A phenylalanine, set in a helix among other nonpolar side chains, was the landmark of this site on a bacterial DUF86 domain-containing protein. Facing it was a 71-residue minibinder.

Target sequence: MLNKDLNRLEMILDSISKIEGYTNKFEGPDSFNTDVKSFDATMMNFVVIGEMVLKLSDEFKNMHPGINWIKIKAFRNIVAHDYFGVDAEEVWQIIKKDLPDLKENISSILKVK

Starting binder: SAEAALISVLSARLIALFFIAIYKRPYKEAVKAGDEELAREAEEELKELKEEIEEFDEIAEELREEIAEEQ

Co-folded model of the target and the binder:
């Protein structure tokens, strides 16, 4: 595992932690959706995660050409310009369910290094 | 490595979930408006994303097993 990959994993972990910090004060998706500062900061950190993932996955992308990497690559532009129409309940589930899982897996890898 | 591949898969899965959140609202609005063409287009995108997530889940399970066997 290359040192640049370790740095990218740490940046992903940092962005997850920031999102958790921005969103832990809310009781649900409605309050999260109406707090513009926290919502915008959260979306920016999703952009950071997406950028780091694309940099990690060159080898993986070559092994999985059936995956729509063009759409994933466009992720940043869509979020930056169109996240106002994003379903806040779906994003809330990502934050509460899927981000902790990703964080745990990254932390485990960094511990083994 | 299998660990790096797993993180890449889980992260790509996260991005696919976010795309579902992006397309869910236009789908609901097209259905409500009776715009069958737009509803079908959005539904096809959601279906492709759900299939990608299923593929990611399968790959992640295989990678977790591979990692466990190395321990």

All structures and outcomes here were computed, with each design judged at its modelled interface, and none was measured.

The landmark, target Phe75, met Ile15, Phe18 and Phe19 on the binder's first helix, while the second helix lay against target His64, Ile67 and Lys71. Each mutant carried two edits to the binder and was compared with the incumbent, the best design so far.

Leu6 to Ser with Lys24 to Arg was predicted to be detrimental to binding, and the starting design stayed. Serine, like leucine, only grazed target Asn105. Arginine kept the lysine's packing against target Asp87 and its salt bridge to Glu90. These unchanged contacts did not explain the loss.

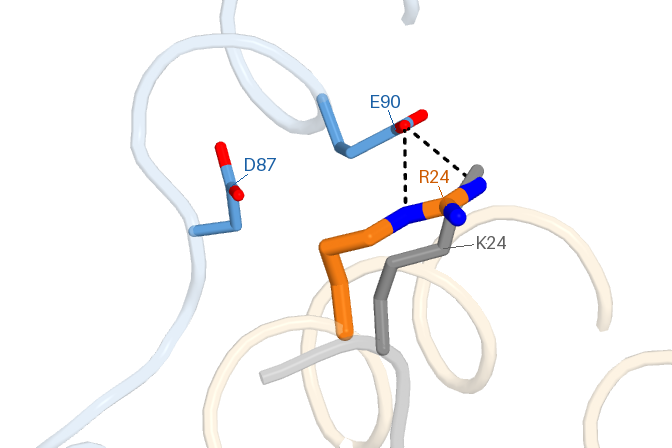
Lys24 to Arg beside target Asp87 and Glu90, with the old side chain gray, the new one orange and the target's residues blue. Dashes in these pictures mark polar contacts in a single prediction; only those that persist from model to model count as bonds in the text.

Leu10 to Ala with Arg25 to His sharply reduced predicted affinity and was discarded. Leu10 had rested on target Asn105, and Arg25 on Gly85 in a loop. Shortening both side chains may have removed support at well-separated points, but the mutant could not be placed reliably on the target, so no new contacts could be read.

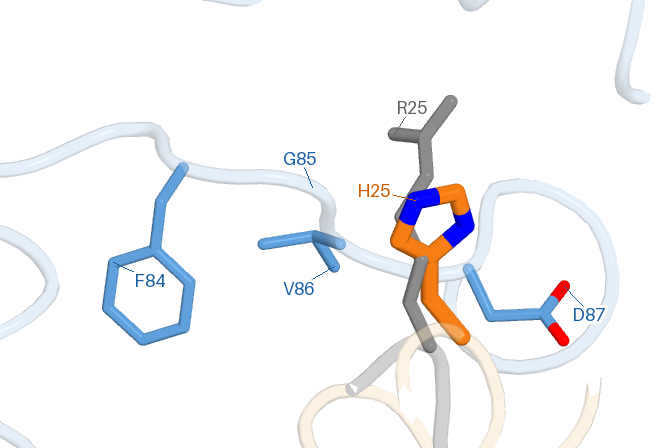
Arg25 to His near the target loop from Phe84 to Asp87.

Ala21 to Gly with Phe56 to Ala fell far below the incumbent in the prediction, again without a trustworthy bound structure. Ala21 had packed against target Glu90 and formed a backbone hydrogen bond with Asp87, while Phe56 had covered target Ile67. Glycine tends to loosen a helix and alanine fills little of a ring's space, so either edit could have been responsible.

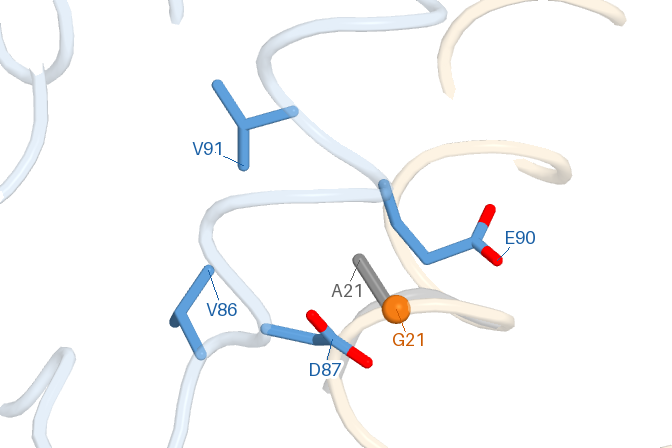
Ala21 to Gly near target Val86, Asp87, Glu90 and Val91.

Ile22 to Phe with Arg64 to Lys was predicted to be neutral for binding and was not kept. The ring retained the isoleucine's contact with target Ile78 and also reached Val79, Tyr83 and Val86. The shorter lysine, however, lost the arginine's salt bridge to target Asp101 and merely brushed Asn105. A gain in packing may have offset a loss of charge pairing.

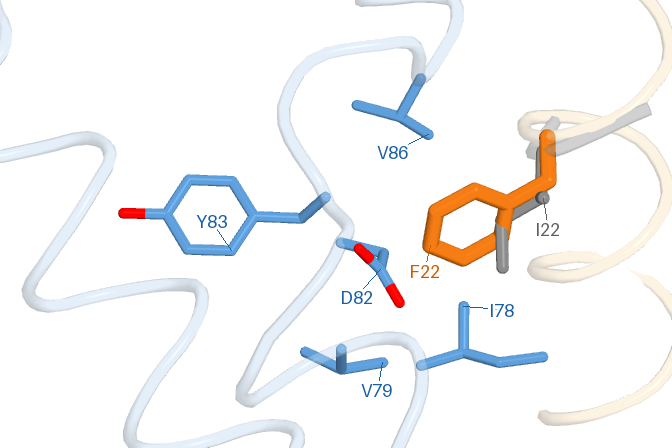
Ile22 to Phe among target Ile78, Val79, Tyr83 and Val86.

Ile15 to Val with Phe18 to Leu left modelled affinity about the same, so the incumbent stood. Valine held target Ile72 but let go of Val53 and Phe75. Leucine kept target Phe46, Phe75 and Ile94 while losing Met43, Val79, Val86 and Val91. Binder Ile22 now touched Phe75, perhaps compensating in part. This nonpolar region apparently tolerated smaller side chains of the same character.

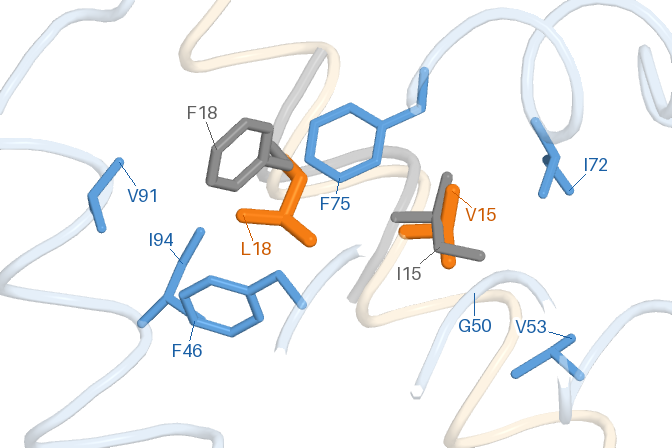
Phe18 to Leu and Ile15 to Val among target Phe46, Val53, Ile72, Phe75 and Ile94.

Leu6 to Arg with Ala12 to Ser ranked far behind the incumbent in predicted binding and was dropped. No dependable complex emerged. Leu6 had lain at the fringe of target Asn105, and Ala12 had just reached target Val53 and Ile72. A hydroxyl may have been unwelcome beside those nonpolar groups, although the arginine could equally have done the damage.

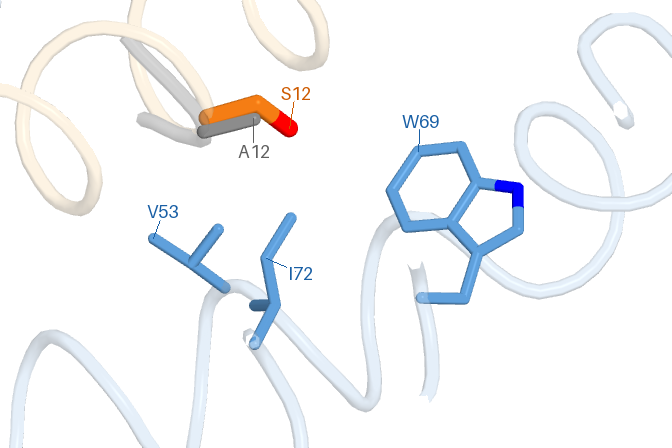
Ala12 to Ser near target Val53, Trp69 and Ile72.

Phe19 to Leu with Leu49 to Phe was computed to make little difference to binding and was set aside. Leu19 kept target Phe75 but lost Lys71 and Ile78, and binder Ile15 slipped off target Val53. From the second helix, Phe49 packed against Lys71, which Leu49 had scarcely reached. One ring seemed to take over from the other in covering the lysine's hydrocarbon stem.

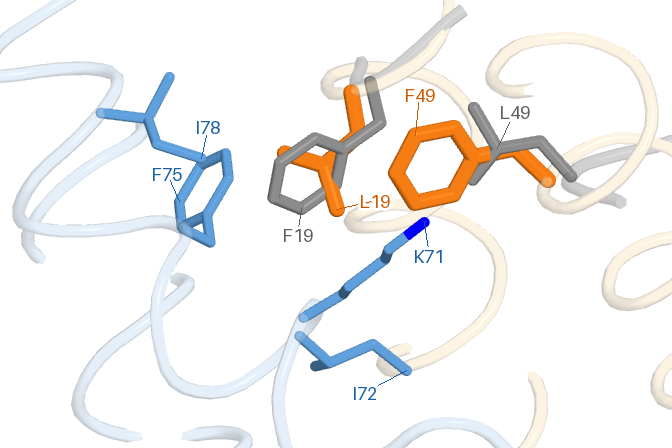
Phe19 to Leu and Leu49 to Phe around target Lys71, Phe75 and Ile78.

Glu3 to Lys with Ala4 to Phe enhanced predicted affinity, and this mutant became the incumbent. Position 3 packed against target Ile109 with either charge. Ala4 had hardly reached Ile109, whereas Phe4 spread across target Met1, Asp5, Leu9 and Ile109. Burying this largely nonpolar surface was a plausible source of the gain, though the charge reversal was never tested separately.

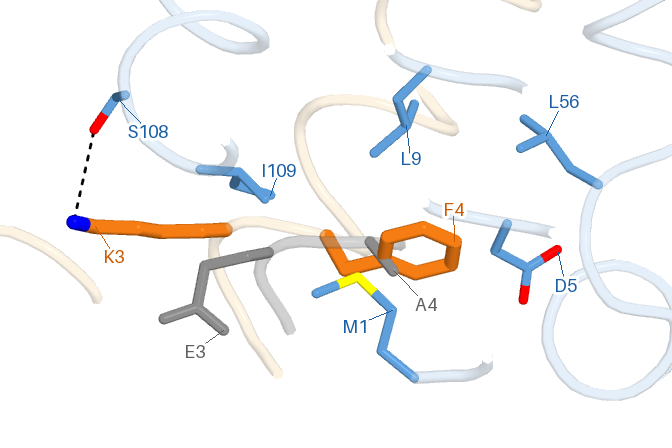
Ala4 to Phe and Glu3 to Lys near target Met1, Asp5, Leu9 and Ile109.

Arg13 to Met with Phe18 to Leu underperformed the new incumbent in the model and was rejected. Uncharged methionine could not keep the arginine's salt bridge to target Asp98. Leu18 shed the same contacts as before, and binder Ile15 lost target Phe75, although binder Leu10 and Ile22 gained packing. Because Leu18 had been tolerated in another pairing, the missing salt bridge was the likelier cause.

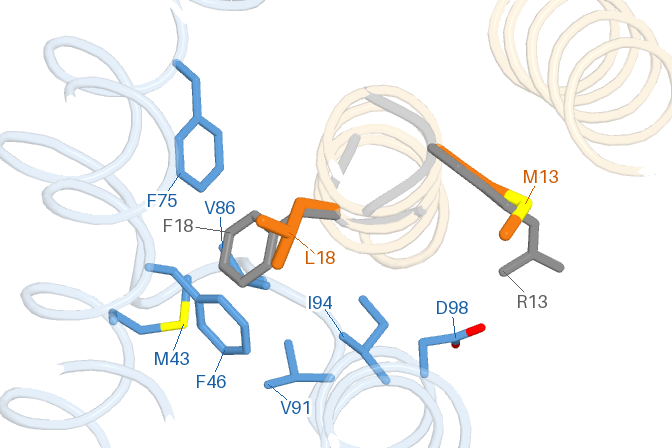
Phe18 to Leu and Arg13 to Met near target Phe46, Phe75, Ile94 and Asp98.

Lys24 to Ile with Phe56 to Leu was predicted to benefit binding, and both edits were carried forward. Isoleucine still packed against target Asp87 and Glu90 but gave up the salt bridge, while Leu56 kept the contact with target Ile67. Elsewhere, binder Phe4, Ile7 and Val9 gained target Met63, Phe60 and Ile67, respectively, and contacts with target Leu9, Ile94 and Lys71 were lost. The binder seemed to have settled differently, leaving no clear local explanation.

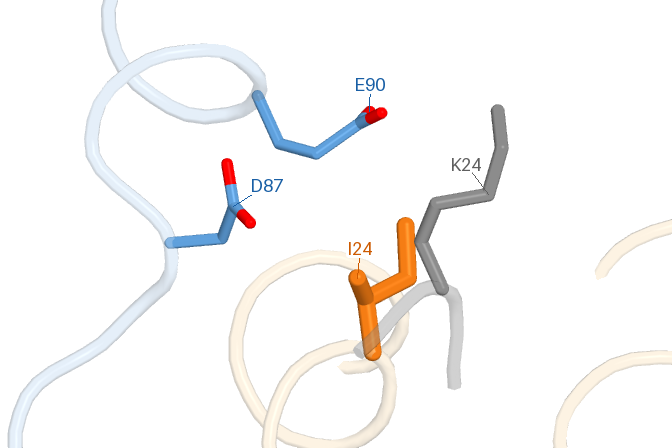
Lys24 to Ile beside target Asp87 and Glu90.

Ala12 to Leu with Ile22 to Tyr lowered computed affinity and was not adopted. Leucine extended the alanine's contact with target Trp69 to Phe60 and Ile72. Tyrosine replaced light contacts with packing on target Ile78, Asp82 and Val86, and hydrogen-bonded to Asp82. Binder Phe4, Ile7 and Val9 exchanged or lost their recently gained partners. The richer local contacts did not account for the decline.

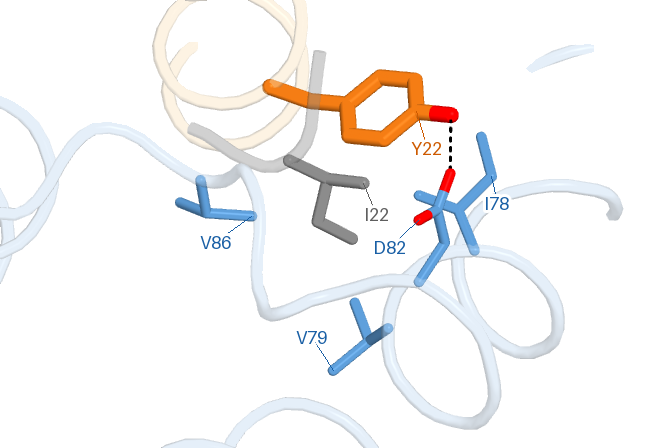
Ile22 to Tyr among target Ile78, Val79, Asp82 and Val86.

Ser11 to Gly with Ala12 to Leu outperformed the incumbent in predicted binding and replaced it. Ser11 had packed against target Val53, which glycine only skimmed. Leu12 now lay against target Val53, Ser57, Phe60, Lys61 and Trp69. Binder Phe4, Ile7 and Val9 shifted just as in the preceding mutant, so those shifts did not distinguish the outcomes. The leucine's value appeared to depend on its partner edit: glycine may have made room for it to settle, or Tyr22 may have masked its benefit.

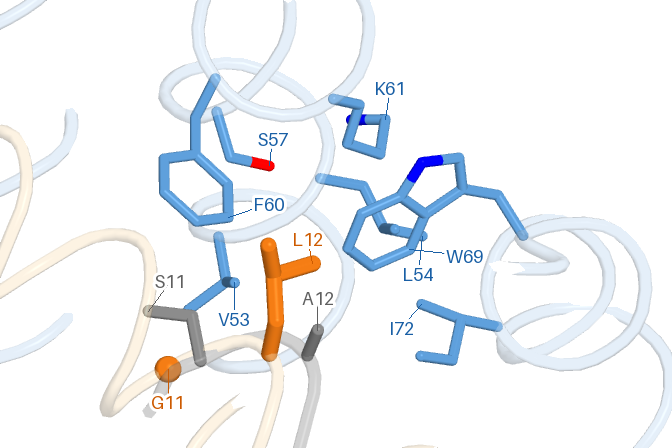
Ala12 to Leu and Ser11 to Gly near target Val53, Ser57, Phe60, Lys61 and Trp69.

Leu17 to Tyr with Arg25 to Lys was expected to weaken binding and was discarded. Tyrosine kept target Ile94 but lost Asp98, and lysine made only glancing contact with target Gly85, where arginine had packed. Binder Ser8 gained a hydrogen bond to target Ser57, Leu12 traded target Lys61 for Ile72, and binder Glu55 left target Ile67. Both replacements of Arg25 had come in poorer mutants, hinting that its length and flat tip suited the loop, though neither was tested alone.

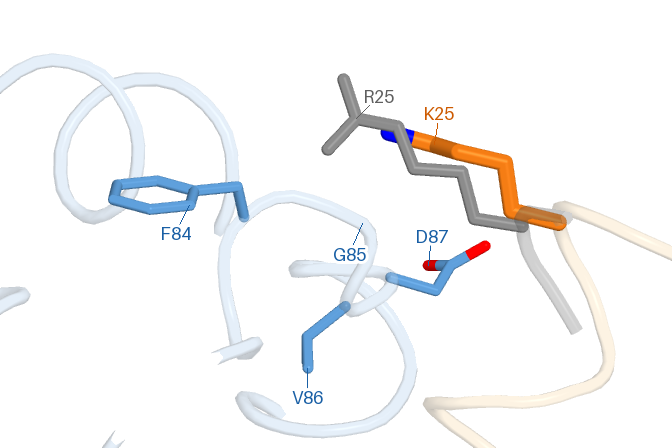
Arg25 to Lys beside target Phe84, Gly85, Val86 and Asp87.

Ile7 to Val with Leu12 to Met was roughly affinity-neutral in the model, and the incumbent remained. Valine lost target Leu9 but retained Asn105, Ile106 and Ile109. Methionine exchanged target Phe60 for Leu54 and Ile72, and binder Lys3 gained a hydrogen bond to target Ser108. The space around position 12 seemed to accept a flexible nonpolar chain as well as a branched one.

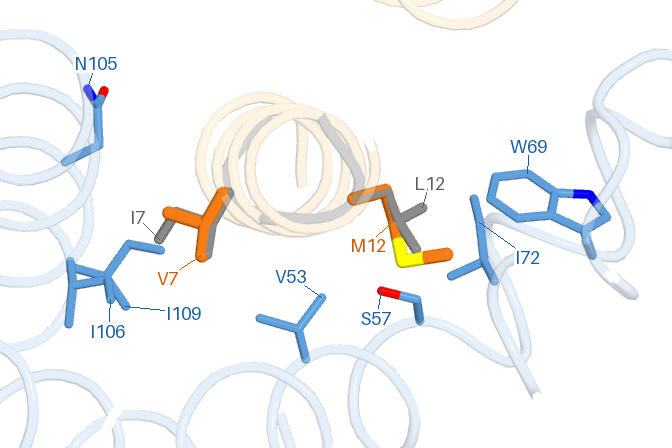
Leu12 to Met and Ile7 to Val near target Val53, Trp69, Ile72, Ile106 and Ile109.

Ile15 to Gln with Leu56 to Ile trailed the incumbent in computed binding and was rejected. Ile15 had nestled among target Gly50, Val53, Leu54, Ile72 and Phe75, and glutamine kept only Leu54. Position 56 switched from target Phe60 to Trp69. Binder Phe18 and Phe19 also lost packing, despite new binder contacts with target Phe60 and Phe84. Since valine had been tolerated at position 15, the amide's polarity was a plausible liability.

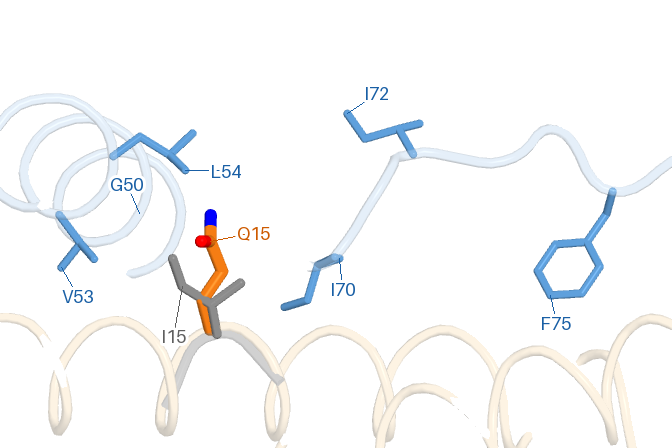
Ile15 to Gln among target Gly50, Val53, Leu54, Ile72 and Phe75.

Lys32 to Ala with Glu45 to Lys was predicted to leave binding about unchanged and was not kept. Position 32 had no consistent target contact in either form. Reversing the charge at position 45 removed its packing and salt bridge with target Lys71, and binder Leu49 lost that lysine too. The pairing evidently contributed little, as is common for salt bridges exposed to water.

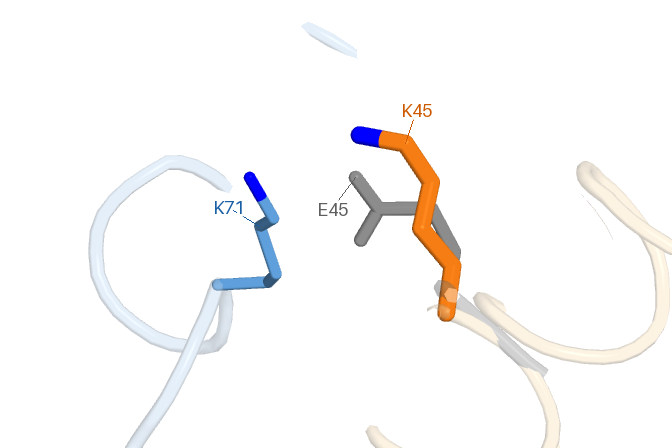
Glu45 to Lys near target Lys71.

The best design overall combined Glu3 to Lys, Ala4 to Phe, Ser11 to Gly, Ala12 to Leu, Lys24 to Ile and Phe56 to Leu. It ranked far above the start in predicted binding, with a confidently modelled interface.

Final binder: SAKFALISVLGLRLIALFFIAIYIRPYKEAVKAGDEELAREAEEELKELKEEIEELDEIAEELREEIAEEQ

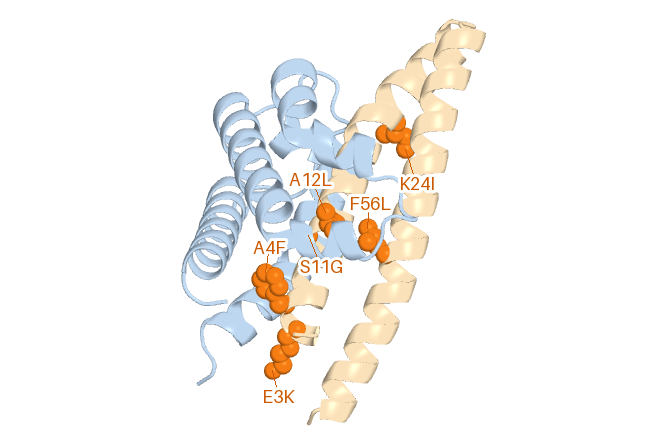
The final complex, with the target pale blue, the binder pale orange and side chains that differ from the start shown as orange spheres.

For this target, the predictions favored a continuous nonpolar face on the binder's first helix. Positions 14, 15, 18 and 19 covered the region around target Phe46, Phe75 and Ile94, and leucine or valine could stand in for some larger residues there. The improved designs added an aromatic ring at position 4, near target Met1, and leucine or the comparable methionine at position 12, against target Val53 and Trp69, with glycine beside it at 11. Aliphatic side chains served at positions 7, 24 and 56.

Among charged residues, the predictions supported keeping Arg13 opposite target Asp98 and Arg25 against target Gly85, whereas the salt bridges from positions 24 and 45 appeared dispensable. They argued against polar side chains at 6, 12 and 15, tyrosine at 17 or 22, glycine at 21, and alanine at 10 or 56. Each caution came from paired edits, so it applied more firmly to the tested combination than to either residue alone.